The binder covers a patch of a SnoaL-like domain-containing protein where helix, strand and loop residues meet, mixing aromatic and aliphatic side chains with charged ones.

Target sequence: MPDRDIVEAFAKRLENGDFVGAIEQFYMPDAATYENNAAPTVGRDKLADKERGVLAAFKQVTAVRLGSSLIDGDIVASRWKFSFTNAEGVTRTLEEVAWQTWRGNEIIEERFFYDPKQLGR

Starting minibinder, 69 residues: SYKAFLEFLDKKAKDVEEKIRSGEIKTIEEAKEGHANIFKIIFLYQFDEKKAEALSQKIFNRLLNVLNQ

Predicted structure:
């Protein structure tokens, strides 16, 4: 069961814009992450590399947690609003739920759930 | 930058192509899932709908060409 203070520290790291630092500090080396039902990204290093690519492509990426994180045993669920600003200064947003399984104070599994209609589909 | 965006898209496409060549992705349905992740990045970056559609289709056609080898 993760400590609430650690879950709050993780969320603050994302809201401060340090997405790669959050991955490196709070995810287990073999953590798996999913977007909806897509095949996972397996491994903390692969996830961090993917995130570096996103941050290089966009002028800015920000995250705001919508409400409090819900903690039930090893499960943490949080709502997030991510904003992506391209090189021309145009911003688009994506709201999603992060459903996480923690092992102690580290994340071993995370699945993002979101409505694909937010992507114009 | 736009150059970094295009390089990232190319890298994502190559990653999916490698999974097709290795047999990890075997069907058009599975290729559509890989493409959906690429489309997310295109949509979040490219606000011009015509350019976004053209990029999306160009990349999906690359994946289909590899799948049909």
């Amino acid at each position: 069961m993760p400590d609430r203070d650690i879950v709050e520290a993780f969320a603050k790291r994302l809201e401060n814009g340090d997405f790669v630092g959050a991955i490196e500090q709070f995810y287990m080396p073999d953590a798996a992450t999913y977007e909806n039902n897509a095949a996972p990204t397996v491994g903390r290093d692969k996830l961090a590399d993917k995130e570096r690519g996103v941050l290089a492509a966009f002028k800015q990426v920000t995250a705001v947690r919508l409400g409090s994180s819900l903690i039930d045993g090893d499960i943490v669920a949080s709502r997030w609003k991510f904003s992506f600003t391209n090189a021309e200064g145009v911003t688009r947003t994506l709201e999603e739920v992060a459903w996480q399984t923690w092992r102690g104070n580290e994340i071993i599994e995370e699945r993002f759930f979101y409505d694909p209609k937010q992507l114009g589909r | 930058s736009y150059k970094a965006f295009l390089e990232f898209l190319d890298k994502k496409a190559k990653d999916v192509e490698e999974k097709i060549r290795s047999g990890e992705i075997k069907t058009i349905e599975e290729a559509k899932e890989g493409h959906a992740n690429i489309f997310k990045i295109i949509f979040l970056y490219q606000f011009d709908e015509k350019k976004a559609e053209a990029l999306s289709q160009k990349i999906f056609n690359r994946l289909l060409n590899v799948l049909n080898q």

All structures and outcomes here are a model's predictions, and none was measured in a lab. Each round edits the binder and is compared with the parent sequence, the best design up to that point.

## Round 1: Positions 1 and 40

What does Ser1→Tyr/Lys40→Phe do, given that Ser1 shares a backbone hydrogen bond with target Ala57, while Lys40 touches target Leu119 and forms a salt bridge with target Glu35?

The variant ranks lower, and the model cannot place it reliably. Phenylalanine cannot keep the salt bridge, which may matter, but either edit could be responsible.

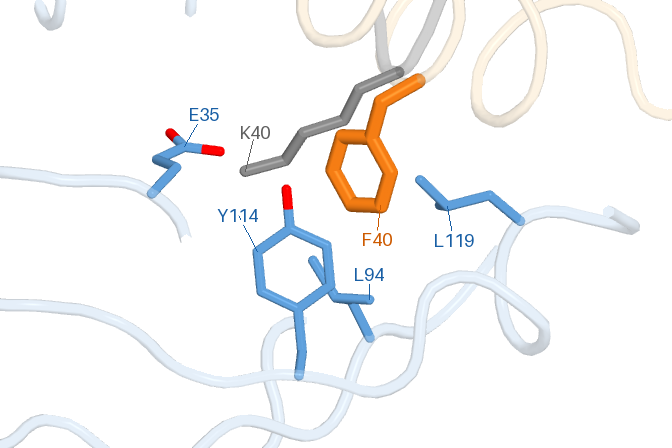
Lys40→Phe overlaid on the parent pose near target Glu35, Leu94, Tyr114 and Leu119, with the old side chain gray, the new one orange and target residues blue. The close-ups each come from a single predicted structure, whose polar contacts are dashed; only those that persist from model to model count as bonds in the text.

## Round 2: Position 44

Binder Leu44, in helix 2, rests against target Phe58, Phe84 and Leu119. How does Leu44→Glu fare?

The calculation disfavors it and finds no dependable binding mode. Burying a carboxylate among these hydrophobic side chains is probably costly.

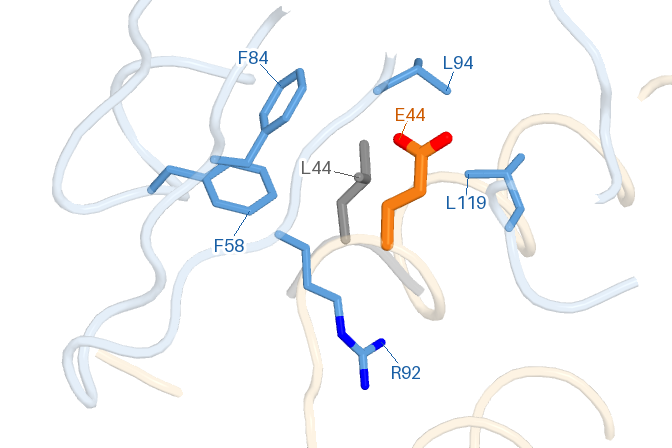
Leu44→Glu overlaid on the parent pose, near target Phe58, Phe84 and Leu119.

## Round 3: Positions 43 and 44

Beside Leu44 and its hydrophobic pocket, binder Phe43 contacts target Arg92, Leu119 and Gly120. What happens when the two trade places in Phe43→Leu/Leu44→Phe?

The swap ranks worse and leaves the binder's placement uncertain. Composition is unchanged, so the location of each shape seems to matter.

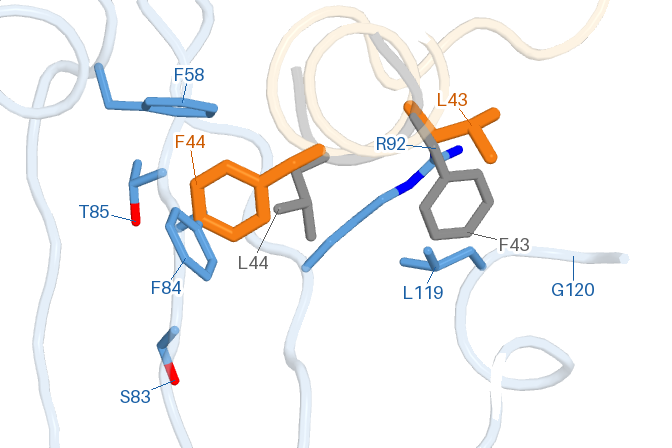
Phe43→Leu/Leu44→Phe overlaid on the parent pose, near target Phe58, Phe84, Arg92 and Leu119.

## Round 4: Position 46

Gln46, in a binder loop, only grazes target Arg92. What comes of Gln46→Trp?

By the model, this variant is less likely to bind, and no clear complex emerges. The bulky indole may be hard to accommodate, though the contacts do not establish that.

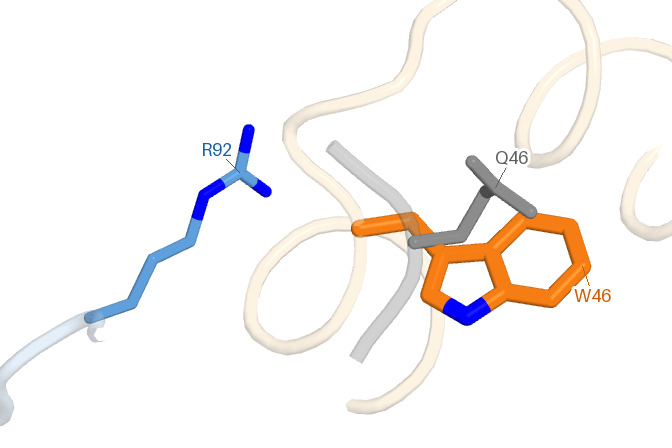
Gln46→Trp overlaid on the parent pose, near target Arg92.

## Round 5: Position 44

What is the effect of Leu44→Ala, where the leucine meets target Phe58, Phe84 and Leu119?

It ranks far lower, with no reliable placement. A lone methyl group presumably cannot fill the space that leucine occupies.

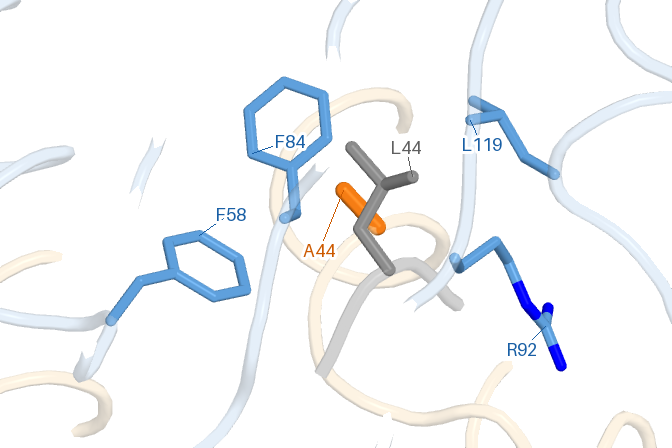
Leu44→Ala with target Phe58, Phe84, Arg92 and Leu119.

## Round 6: Positions 33 and 47

Binder Glu33, in helix 2, has no steady partner. Phe47, in the following loop, lies against target Val90 and Arg92, and its backbone hydrogen-bonds to the latter. How does Glu33→Arg/Phe47→Pro compare?

The calculation strongly favors the pair, and this variant becomes the parent sequence. Arg33 contacts target Asn37 and Ala38 and shares a backbone hydrogen bond with target Ala39, while Pro47 keeps only the Val90 contact. Binder Phe8, Ala36 and Asn37 also gain contacts with target Lys50, Ala38 and Ala39, respectively. Arginine may secure the target's loop while proline stiffens the binder's, but their contributions cannot be separated here.

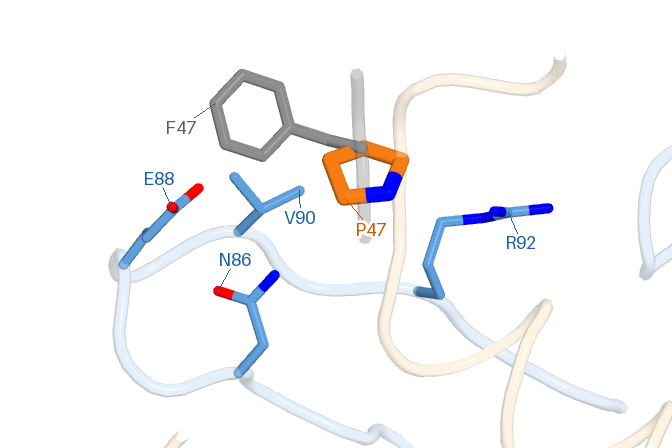
Phe47→Pro with target Asn86, Glu88, Val90 and Arg92.

## Round 7: Position 47

With binder Pro47 touching target Val90, what does Pro47→Ile do?

The design ranks far worse and cannot be placed with confidence. Isoleucine is also nonpolar, so proline's value may lie in how its ring restricts the loop backbone.

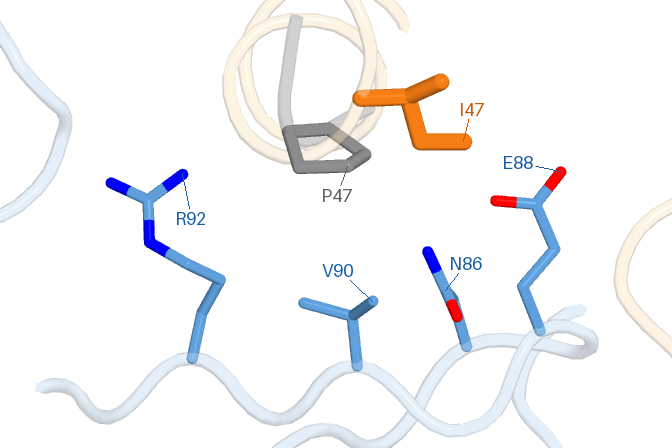
Pro47→Ile overlaid on the parent pose, near target Asn86, Val90 and Arg92.

## Round 8: Positions 33 and 44

Binder Arg33 lies along target Asn37 to Ala39, and Leu44 sits among target Phe58, Phe84 and Leu119. What follows from Arg33→His/Leu44→Ala?

The model finds binding much less likely and settles on no pose. Leu44→Ala was already very costly alone, so this says little about histidine.

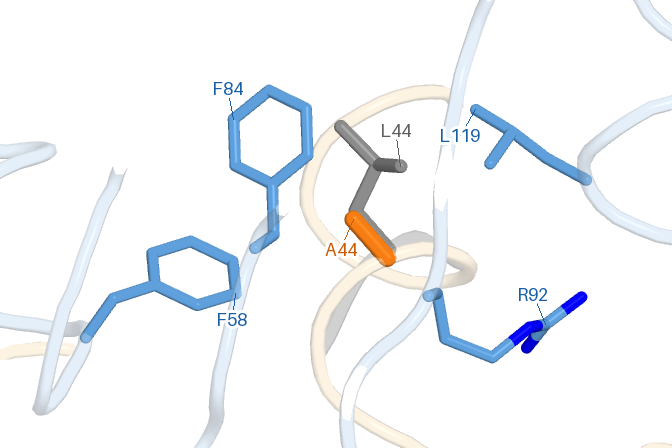
Leu44→Ala with target Phe58, Phe84, Arg92 and Leu119.

## Round 9: Position 53

Glu53, in binder helix 3, makes no consistent contact with the target. Where does Glu53→Asp rank?

It falls far below the parent sequence, with an uncertain placement. The edit keeps the charge and removes just one methylene group, and the parent's contacts do not explain the result.

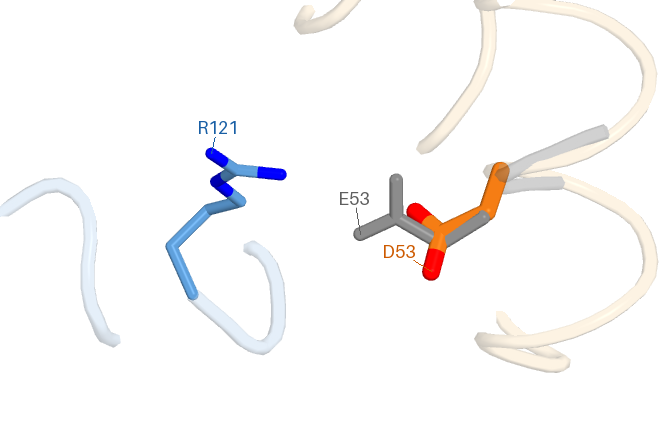
Glu53→Asp overlaid on the parent pose, near target Arg121.

## Round 10: Position 34

Binder Gly34, in helix 2, just brushes target Ala39. What does Gly34→His change?

This variant ranks higher, and the edit is carried forward. His34 now rests on target Ala39. The added contact may help, as may replacing a flexible glycine within a helix.

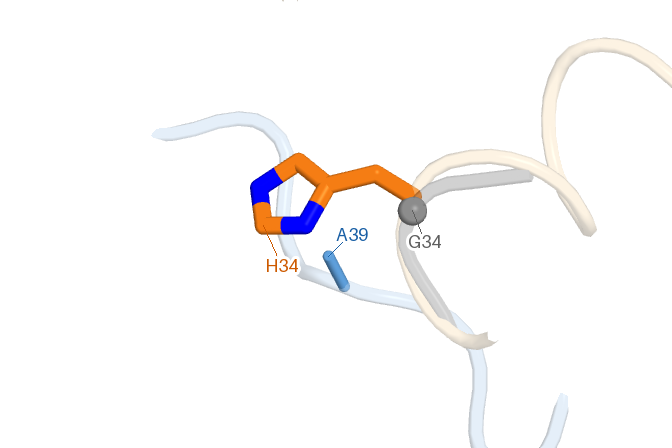
Gly34→His with target Ala39.

## Round 11: Positions 44 and 45

Binder Leu44 fills its hydrophobic pocket, while Tyr45 contacts target Phe58 and Asn86. How is Leu44→Asp/Tyr45→Trp judged?

It is heavily disfavored, and the model gives no trustworthy complex. As with glutamate, a charge in the pocket is a likely cause, although tryptophan's share is unknown.

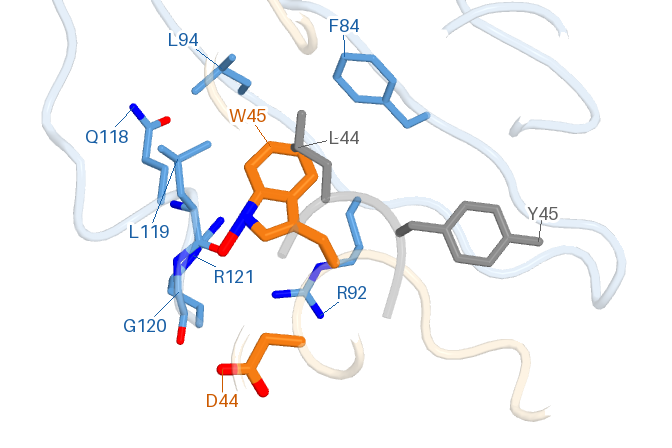
Leu44→Asp/Tyr45→Trp with target Phe84, Arg92, Leu94 and Leu119.

## Round 12: Positions 33 and 37

Binder Arg33 lies against target Ala38 and Ala39, and both it and binder Asn37 hydrogen-bond to the Ala39 backbone. What happens with Arg33→Ser/Asn37→Thr?

The pair ranks much lower. Ser33 has no steady partner, Thr37 hydrogen-bonds to target Asp72 instead, and binder Ala36 leaves target Ala38. Together, the edits appear to release this target loop and shift the binder.

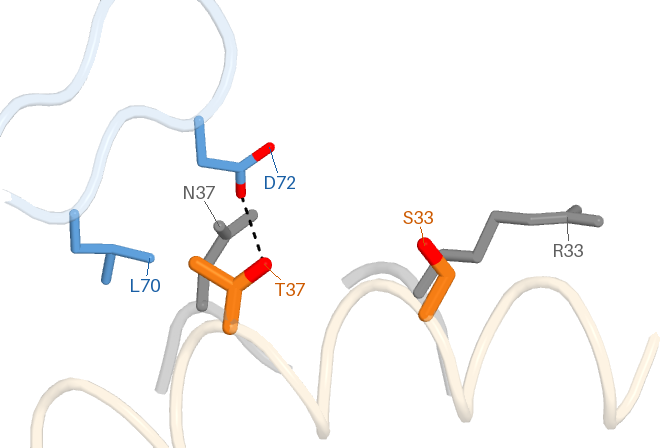
Arg33→Ser/Asn37→Thr near target Leu70 and Asp72, with the parent overlaid on the new pose.

## Round 13: Position 39

Binder Phe39, in helix 2, leans on target Leu119 and Arg121. How does Phe39→Asp fare?

By the model it is more likely to bind, so the edit joins the parent sequence. Asp39 forms a salt bridge with target Arg121, which binder Phe43 now touches too. Pairing the charges plausibly outweighs the contacts lost, including binder Ala36 with target Ala38 and binder Lys40 with target Leu119.

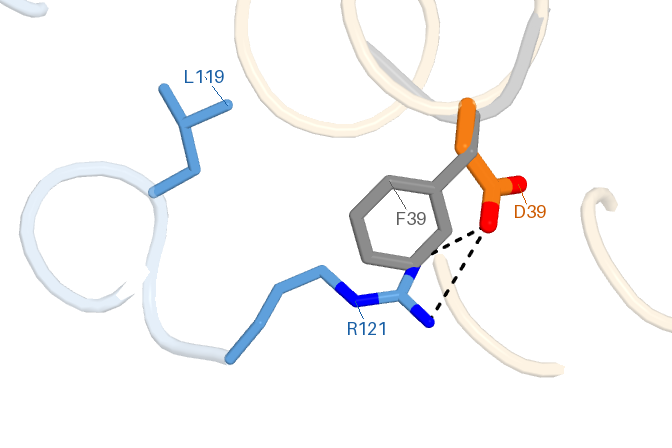
Phe39→Asp with target Leu119 and Arg121.

## Round 14: Position 41

Binder Ile41, in helix 2, makes only glancing contact with target Val54 and Phe58. What about Ile41→Leu?

The isomer ranks worse. Leu41 grazes the same residues, but binder Ser1 loses its hydrogen bond to target Ala57, and binder Lys12 leaves target Lys50. The different branching may alter how helix 1 sits.

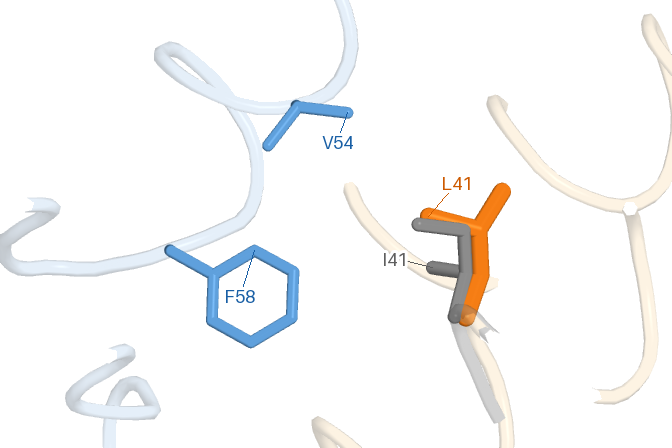
Ile41→Leu with target Val54 and Phe58.

## Round 15: Position 43

Binder Phe43 rests on target Arg121, and its backbone hydrogen-bonds to target Arg92. What does Phe43→Tyr do?

The ranking is about the same, and the parent sequence stays. Tyr43 keeps both contacts, suggesting that either ring serves, although binder Asp39 loses its salt bridge.

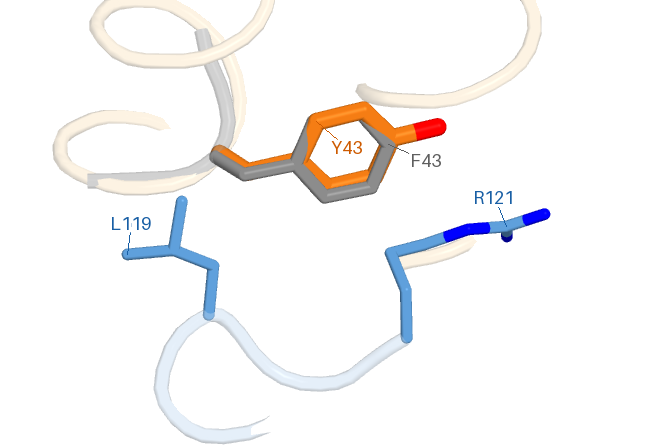
Phe43→Tyr with target Leu119 and Arg121.

## Round 16: Position 33

How does Arg33→Phe compare, given the arginine's contacts with target Ala38 and Ala39?

It is disfavored by the calculation. Phe33 keeps the packing and backbone hydrogen bond with target Ala39 but loses Ala38. Arginine's long, flexible chain may follow this loop better than a rigid ring.

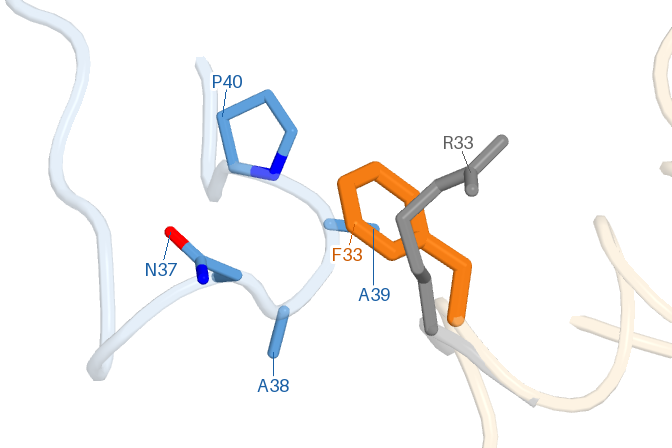
Arg33→Phe with target Asn37, Ala38, Ala39 and Pro40.

## Round 17: Position 46

Binder Gln46 still only skims target Arg92. What results from Gln46→Ile?

The variant ranks better and becomes the parent sequence. Ile46 hardly touches Arg92 either, but binder Ala36 regains target Ala38, and binder Tyr45 adds a hydrogen bond to the backbone of target Ala57. The effect seems indirect: a compact, branched side chain may shape the loop in a way that glutamine and tryptophan do not.

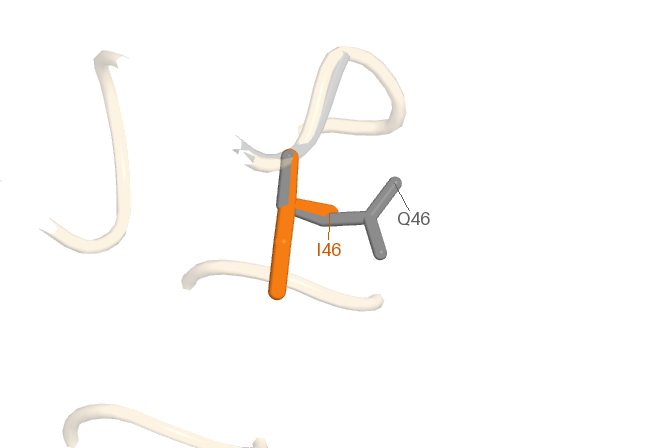
Gln46→Ile, with no target residue close enough to be drawn.

## Round 18: Position 44

Binder Leu44 remains against target Phe58, Phe84 and Leu119. What does Leu44→Phe do on its own?

Binding becomes far less likely, by the model. Phe44 keeps those partners and adds target Arg92, while binder Phe5 and Lys40 also gain contacts. However, binder Phe8 and Lys12 leave target Lys50, and binder Arg33 leaves target Ala38. The larger ring probably reseats the binder at the expense of more distant contacts.

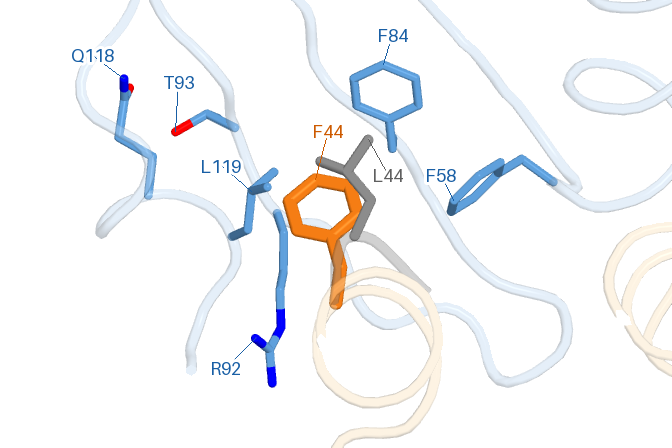
Leu44→Phe with target Phe58, Phe84, Arg92 and Leu119.

## Round 19: Position 43

Binder Phe43 now touches target Leu119 and Arg121, with its backbone hydrogen-bonded to target Arg92. Where does Phe43→Arg rank?

It ranks far lower. Arg43 keeps these contacts but brings a positive charge close to target Arg121, so repulsion is a likely cause. Binder Ser1 and Ala4 also lose their contacts around target Ala56 and Ala57.

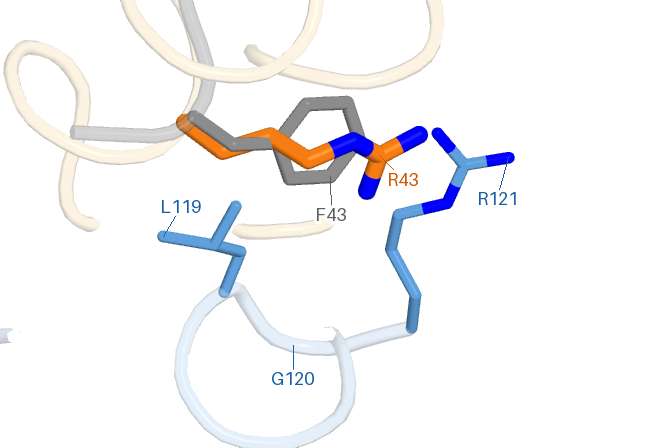
Phe43→Arg with target Leu119, Gly120 and Arg121.

## What the predictions favor

The best design comes from round 17. It carries Glu33→Arg/Gly34→His/Phe39→Asp/Gln46→Ile/Phe47→Pro, ranks far higher than the start and has a confidently predicted interface.

Its sequence: SYKAFLEFLDKKAKDVEEKIRSGEIKTIEEAKRHHANIDKIIFLYIPDEKKAEALSQKIFNRLLNVLNQ

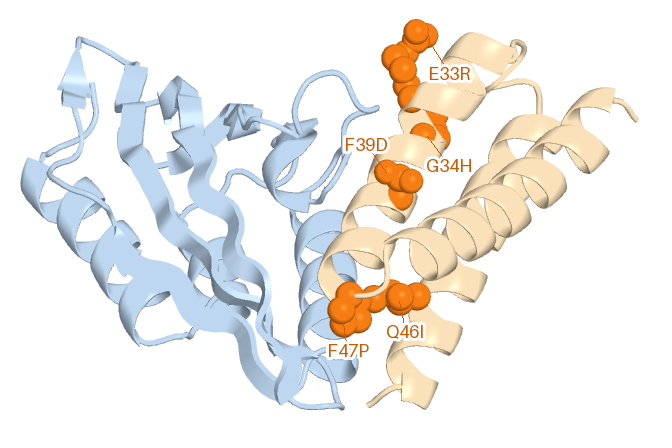
The whole final complex, with the target pale blue, the binder pale orange and side chains that differ from the start as orange spheres.

Binder helix 2 and the following loop carry most of the interface, supported by Phe8 and Lys12 of helix 1 around target Lys50. At the center, the predictions favor leucine at 44 against target Phe58, Phe84 and Leu119, with an aromatic ring at 43. Binder Tyr45 and Lys40 reach target Asn86 and Glu35, respectively, though neither is tested alone.

Along the target's Ala38 and Ala39 loop, the model prefers binder Arg33 and His34, with binder Asn37 supplying a hydrogen bond. Near target Arg121 it favors acidic partners: binder Asp39 and Glu53 both form salt bridges with it in the final complex. Binder Ile41, Ile46 and Pro47 are preferred despite limited contact, perhaps because they set the binder's shape.

The predictions argue against a small, acidic or aromatic residue at binder position 44, a positive charge at 43, tryptophan at 46 and phenylalanine at 33. They also caution against assuming that similar side chains are interchangeable, since leucine at 41 ranks lower and aspartate at 53 far lower.